The binder covers a mostly helical surface of bacterial holo-[acyl-carrier-protein] synthase, where nonpolar side chains lie among lysines and arginines, with a loop along one edge. Every structure and effect on binding here comes from a prediction model, and none has been measured.

Target sequence: MIRTGTDIVEVNRVRKIIKSYGNKFLSKIFTKAEIVYCNSQRDPAVHFAGKFSAKESIKKALSKEFRISSLKFNKLSILNDDNGRPYLDTNLFPISNLDISISHTKTHAISVAILSNA

Starting sequence of the 70-residue minibinder: MKKIKKAEVLSGLSDDAEKLKNIEQKDKNKLINIDTGEEIEVYDSDDDGDIPLLRVKYKGKDKLLVAKVE

This is the structural model for those sequences.
Amino acid sequence: MIRTGTDIVEVNRVRKIIKSYGNKFLSKIFTKAEIVYCNSQRDPAVHFAGKFSAKESIKKALSKEFRISSLKFNKLSILNDDNGRPYLDTNLFPISNLDISISHTKTHAISVAILSNA
Amino acid sequence: MKKIKKAEVLSGLSDDAEKLKNIEQKDKNKLINIDTGEEIEVYDSDDDGDIPLLRVKYKGKDKLLVAKVE
């Protein structure tokens, strides 16, 4: 059984919300590790948009009904390996067989999540 | 019940550049645009902290809103 989730995010919306709400918004959606990583990048909003998109994709893959009340955004952490590739922190959210991918332009971030049930 | 005066659309592609402004929460499942009387269904929320997140059905489409509380 394979379940999928996809999502696309406009980077400028994320940029404007970060400008307006600052760290209150960031800490609502992202873990400290994610915030540190994204702020180290040339255009942080692109990377925040990518990680947010991935979390939406994960939520879609996990549930037919997309609920933030049952799984909060900052209880998922999208980390990066030594090559910059994103992955879900399974120490924070223990789940096997969930994979993600993220791609972006200057204006949009897109992601996919794939859940492979055993 | 929190008083919400405005919200920003975070999720998905949107052709509208406009924020949702002049919004009041009518009840736990509804926002209302004070200027137009338009009702917006809220079907999920995260009210923790100063920045509520709301899943709404708006004009038949699902949106995630980042709201500001008075």

Each step mutates the parent sequence, meaning the best binder so far. Mutations always refer to the binder.

## Step 1: L13S, S14V, R55F

Binder L13 rests on target I8 and E10, S14 makes a backbone hydrogen bond to target E10, and R55 forms a salt bridge with target E56 near K59. Do these mutations weaken predicted binding?

Yes, greatly. The new S13 and V14 only graze the target, while F55 meets target F73. That nonpolar contact apparently cannot repay the losses.

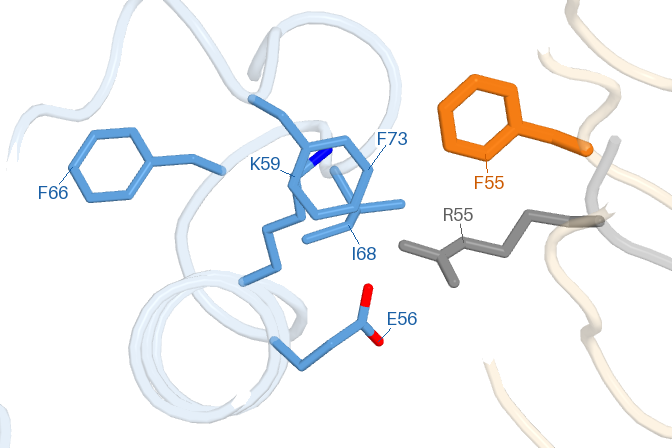
R55F near target E56, K59 and F73, with the old side chain gray, the new one orange and target residues blue. Dashes in these pictures mark polar contacts in a single prediction; some don't hold up in repeat predictions, and the text doesn't count them.

## Step 2: L10V, P52K, R55K

Binder L10 lies against target I17, F25 and F52, P52 brushes target K28, and R55 pairs with target E56. Does this variant gain or lose predicted affinity?

It loses affinity. V10 keeps the same partners, but K55 trades the salt bridge for backbone bonds to target S69 and L71, still beside the positive K59. Binder E8 also leaves target I17 and Y21. The smaller valine may fill its site less well, though its effect is not isolated.

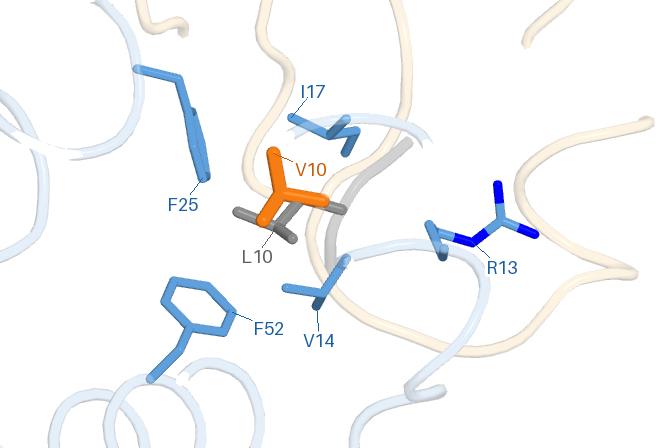
L10V beside target I17, F25 and F52.

## Step 3: D47E, R55E

Binder D47 skims target K28, and R55 holds target E56. Do these mutations make the modelled association less stable?

Yes, far less. The binder has no reliable placement, so there are no contacts to explain the result.

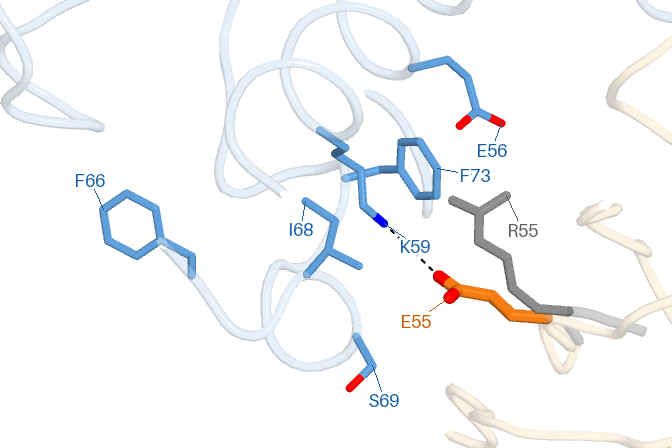
R55E with target E56, K59 and I68.

## Step 4: S11Y, S45A, P52M

Binder S11 hydrogen-bonds to target E56, S45 has no lasting partner, and P52 grazes target K28. Say whether these mutations raise predicted binding.

They lower it. Y11 reaches target D7, F52 and K60, but binder E8 loses target Y21, and binder D46 loosens its hold on target K28 and K72. The bulky ring may shift the binder.

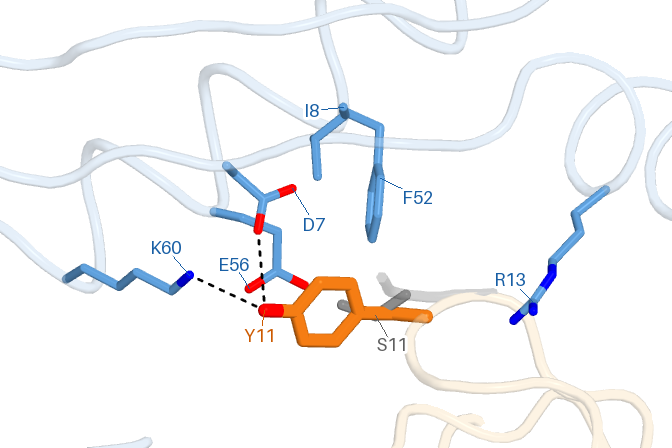
S11Y among target D7, F52, E56 and K60.

## Step 5: K6L, V9A, L10N

Binder K6 and V9 touch the target lightly, while L10 sits on target I17, F25 and F52. Would these mutations set predicted binding back?

Yes, badly, and no dependable pose emerges. A polar asparagine facing that greasy patch is the likeliest cause.

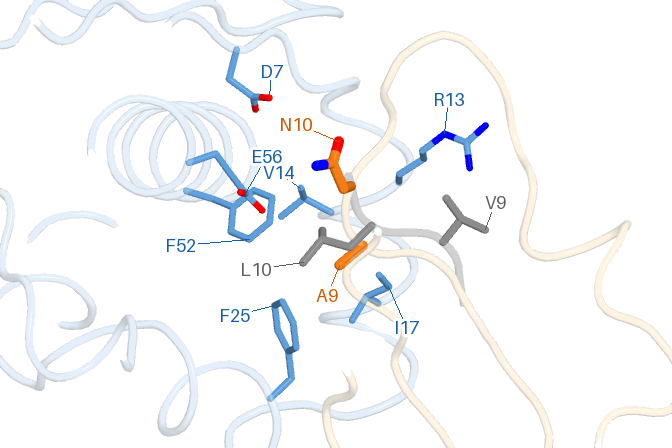
L10N and V9A near target I17, F25 and F52.

## Step 6: E8D, L13S, R55E

Binder E8 lies on target I17 and Y21, L13 on target I8 and E10, and R55 pairs with target E56. Determine whether the variant retains, exceeds or falls short of the parent's predicted binding.

It exceeds it and becomes the parent sequence. D8 adds a hydrogen bond to target Y21, and S13 makes no lasting contact. E55 settles against target R67 and I68, bonding to the I68 backbone, and binder L64 also reaches I68. An acid plausibly suits this positively charged loop region. Yet L13S and R55E each appeared in a losing variant, so their company evidently matters.

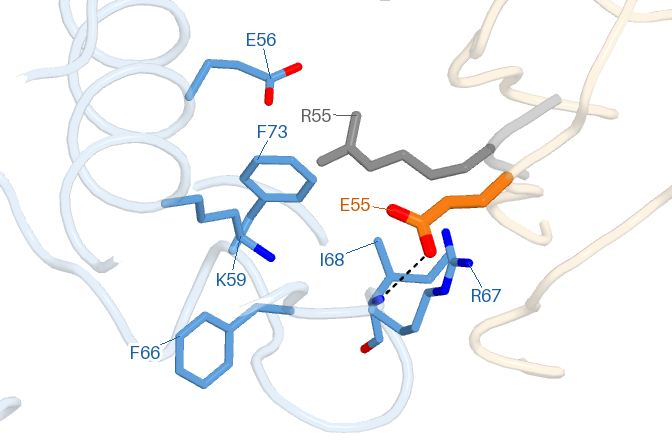
R55E beside target K59, R67 and I68.

## Step 7: V9A, D44Q, E55R

Binder V9 brushes target R13 and I17. In the new parent, D44 hydrogen-bonds to target I68 and S69, and E55 lies along target R67 and I68. Do these mutations weaken predicted binding?

Yes, sharply. Q44 keeps only target S69, R55 presses against target K59, and binder L64 loses target I68. Charge repulsion and a looser hold on the loop probably contribute.

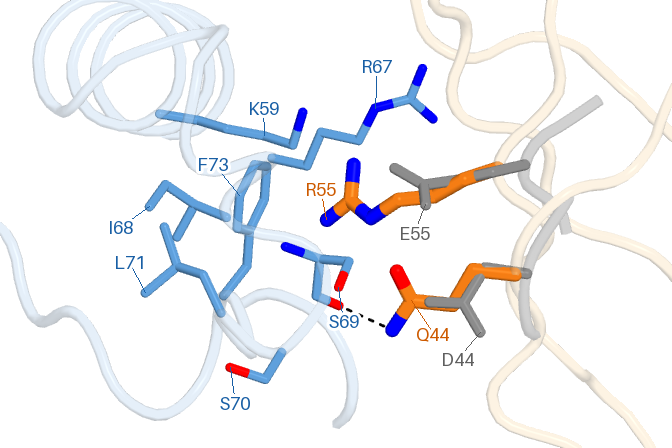
D44Q and E55R near target K59, I68 and S69.

## Step 8: V9Q, D46Y, L53F

Binder V9 is peripheral, D46 forms a salt bridge with target K28, and L53 nestles against target K28 and I29. Is predicted affinity gained or lost?

Much is lost, and the model cannot place the binder with confidence. The two rings may crowd the area around target K28, and tyrosine lacks the charge for a salt bridge.

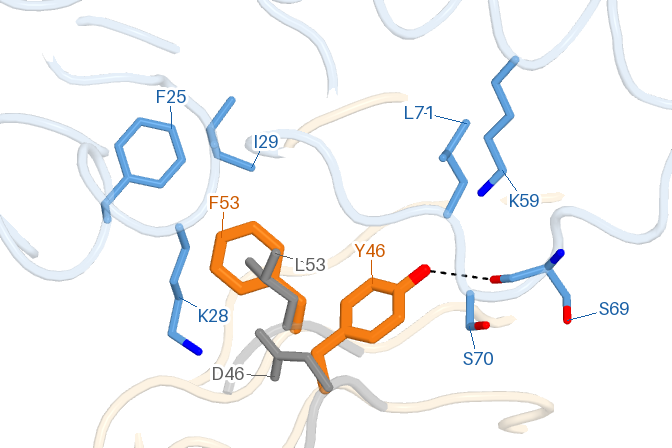
L53F and D46Y near target F25, K28 and I29.

## Step 9: L10K, L53I, E55W

Binder L10 covers target I17, F25 and F52, L53 meets target K28 and I29, and E55 holds the target loop. Do these mutations destabilize the modelled association?

Yes, severely, leaving no trustworthy pose. Burying a lysine among nonpolar residues should be costly, but three contact points change at once.

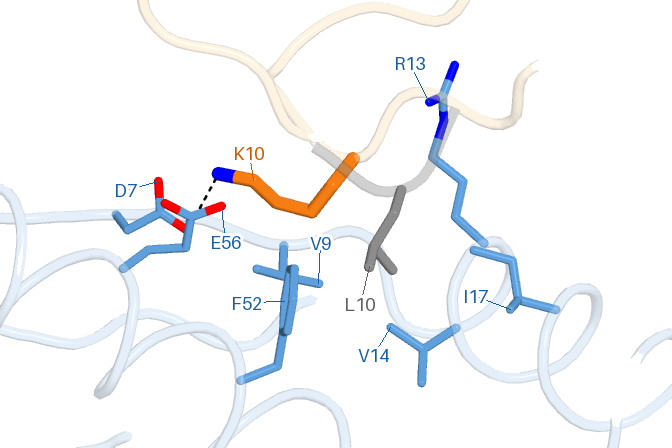
L10K near target R13, I17 and F52.

## Step 10: A7V, D50A, E55D

Binder A7 grazes target Y21, D50 pairs with target K24, and E55 bonds to the target I68 backbone. Say whether these mutations raise predicted binding.

No, it falls. A50 and D55 have no stable partners, and binder D44 lets go of target R67 and I68. Aspartate keeps the charge but may be too short to reach the loop, and the lost salt bridge could also matter.

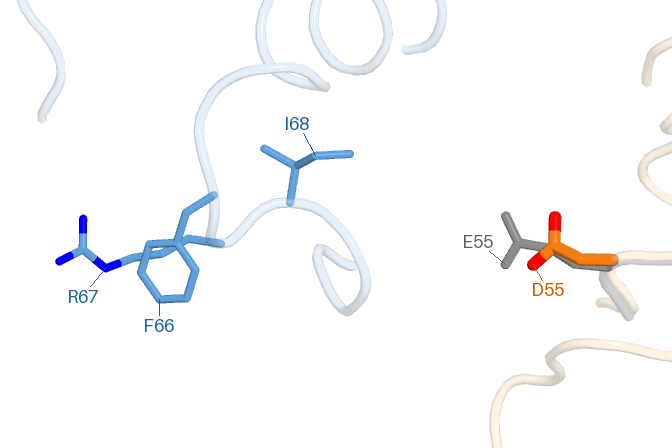
E55D beside target F66, R67 and I68.

## Step 11: L10Q, L53Q, A67I

Binder L10 and L53 rest on a target surface that includes F25 and I29, while A67 skims target Y21. Would these mutations be a move backward for predicted binding?

Yes, a large one, with no convincing pose. Polar amides are probably poor substitutes for the two leucines.

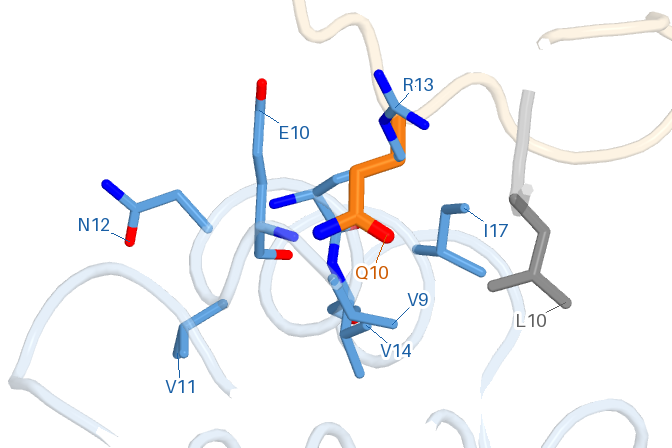
L10Q, with the variant laid onto the earlier design's pose, near target R13, V14 and I17.

## Step 12: S11A, Y43L, D44K

Binder S11 touches target F52 and bonds to E56, Y43 leans on target R67, and D44 contacts target R67, I68 and S69. Does the variant retain, exceed or fall short of the parent's predicted binding?

It exceeds it and is carried forward. A11 meets target F52 and R67, L43 meets target F66, and K44 lies across target F66 and I68. Binder E55 adds contact with target F66 and a bond to the R67 backbone. Better nonpolar coverage of the loop seems to outweigh the lost hydrogen bonds, though the credit cannot be divided.

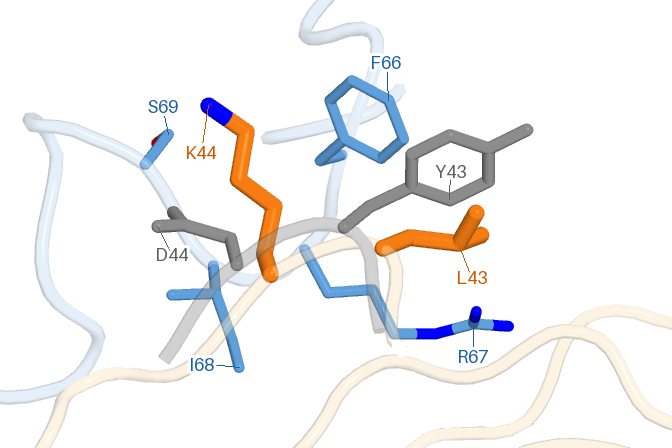
D44K and Y43L along target F66, R67 and I68.

## Step 13: D8R, A67V

Binder D8 touches target I17 and hydrogen-bonds to Y21, which binder A67 just brushes. Do these mutations weaken predicted binding?

Yes, drastically, and the placement becomes uncertain. A long, positive arginine may not fit where aspartate accepts a hydrogen bond.

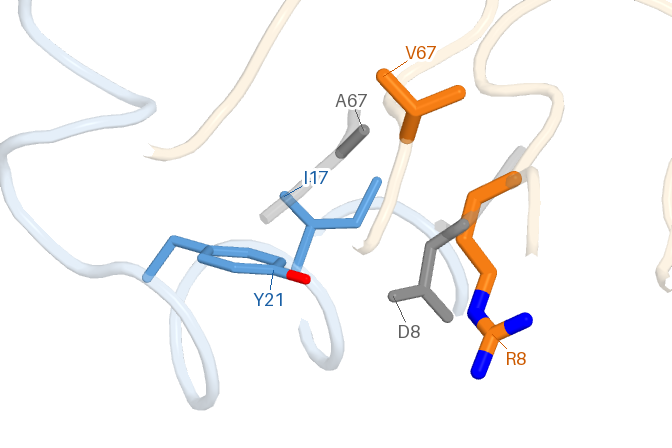
D8R and A67V near target I17 and Y21.

## Step 14: K6Q, D48Q, P52R

Binder K6 rests on target Y21, D48 forms a salt bridge with target K28, and P52 lies just beside that lysine. Does predicted affinity rise or fall?

It falls steeply, with no reliable pose. Removing an acid and adding an arginine near target K28 may spoil the charge match.

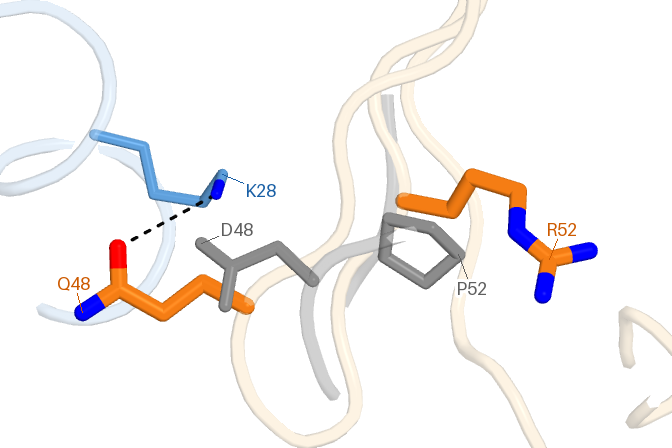
D48Q and P52R near target K28.

## Step 15: N33V, D47E

Neither binder N33 nor D47 has a lasting target contact. Do these mutations make the modelled association less stable?

No, it becomes more stable, and this variant is the new parent sequence. V33 stays off the target and E47 only grazes target K28, so direct contacts explain little. The effect may be indirect: binder D46 regains its backbone bond to target K28 and its salt bridge with K72, although some contacts with target R13 and Y21 disappear.

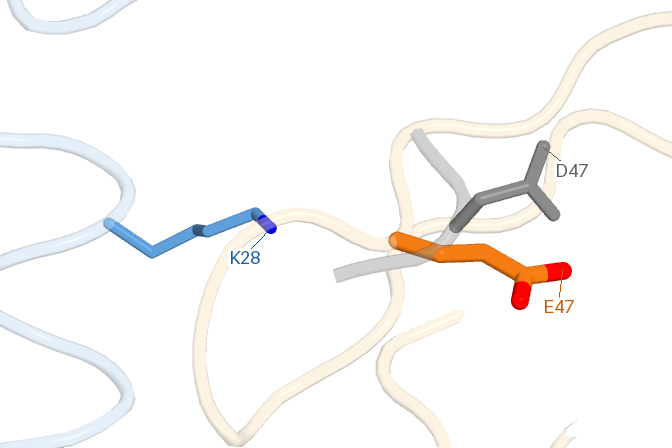
D47E beside target K28.

## Step 16: S14G, K68E

Binder S14 brushes target R13, while K68 lies on target Y21 and bonds to the S20 backbone. Say whether these mutations raise predicted binding.

They lower it greatly. E68 keeps target Y21 but loses the S20 bond, plausibly because glutamate cannot donate a hydrogen bond to a carbonyl. G14 has no stable partner and may loosen its own loop.

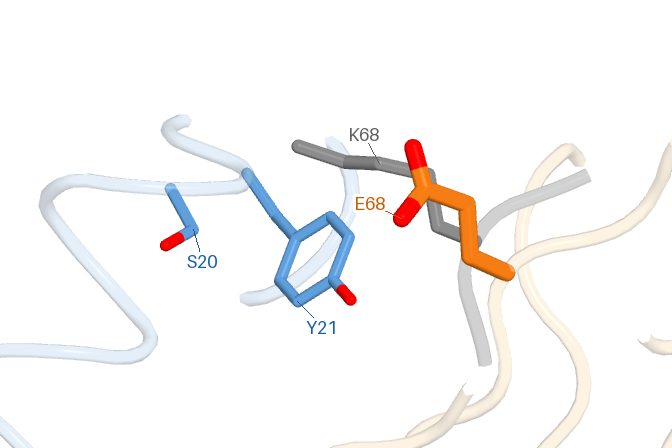
K68E beside target S20 and Y21.

## Step 17: D46F, L53V

Binder D46 pairs with target K28 and K72, and L53 contacts target K28, I29, I68 and F73. Would these mutations set predicted binding back?

Yes, a long way, and no credible pose remains. Phenylalanine cannot form salt bridges, and valine probably lacks leucine's reach.

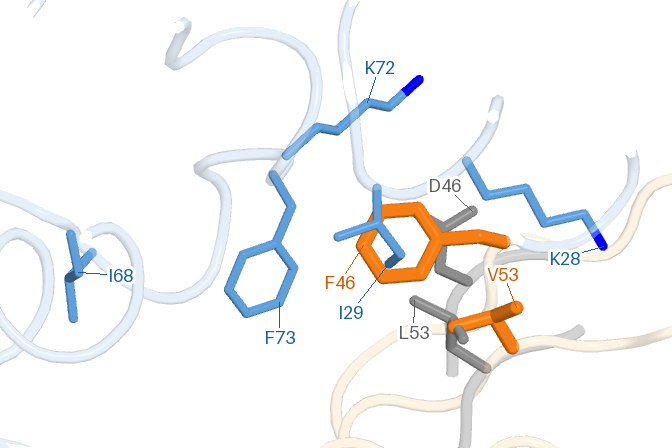
D46F and L53V among target K28, I29, K72 and F73.

## What the target favors

The best design comes from step 15 and carries E8D, S11A, L13S, N33V, Y43L, D44K, D47E and R55E. Its modelled interface is confident, and its predicted binding is far better than the starting design's.

Final sequence: MKKIKKADVLAGSSDDAEKLKNIEQKDKNKLIVIDTGEEIEVLKSDEDGDIPLLEVKYKGKDKLLVAKVE

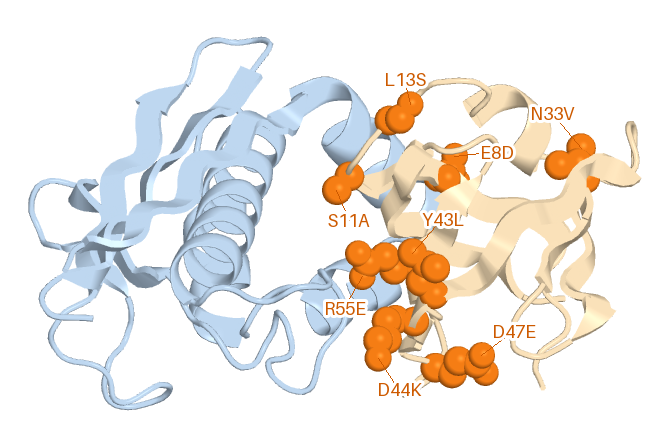
The final complex, with the target pale blue, the binder pale orange and side chains that differ from the start as orange spheres.

The predictions favor a nonpolar center, with binder L10, L53, L64 and V66 covering target I17, F25, I29, F52 and F73. Along target F66, R67 and I68, they favor the long E55 for backbone hydrogen bonds, accompanied by L43, K44 and a small A11.

At the edges, they favor acids at binder positions 46 and 48 facing target K28 and K72, D8 bonding to target Y21, and a donor such as K68 for the target S20 backbone.

Changes to avoid, by these predictions, include polar residues at binder position 10, replacements for L53, aromatic rings at 46, and positive, aromatic or shorter residues at 55. Because every step combines mutations, each of these preferences remains an inference.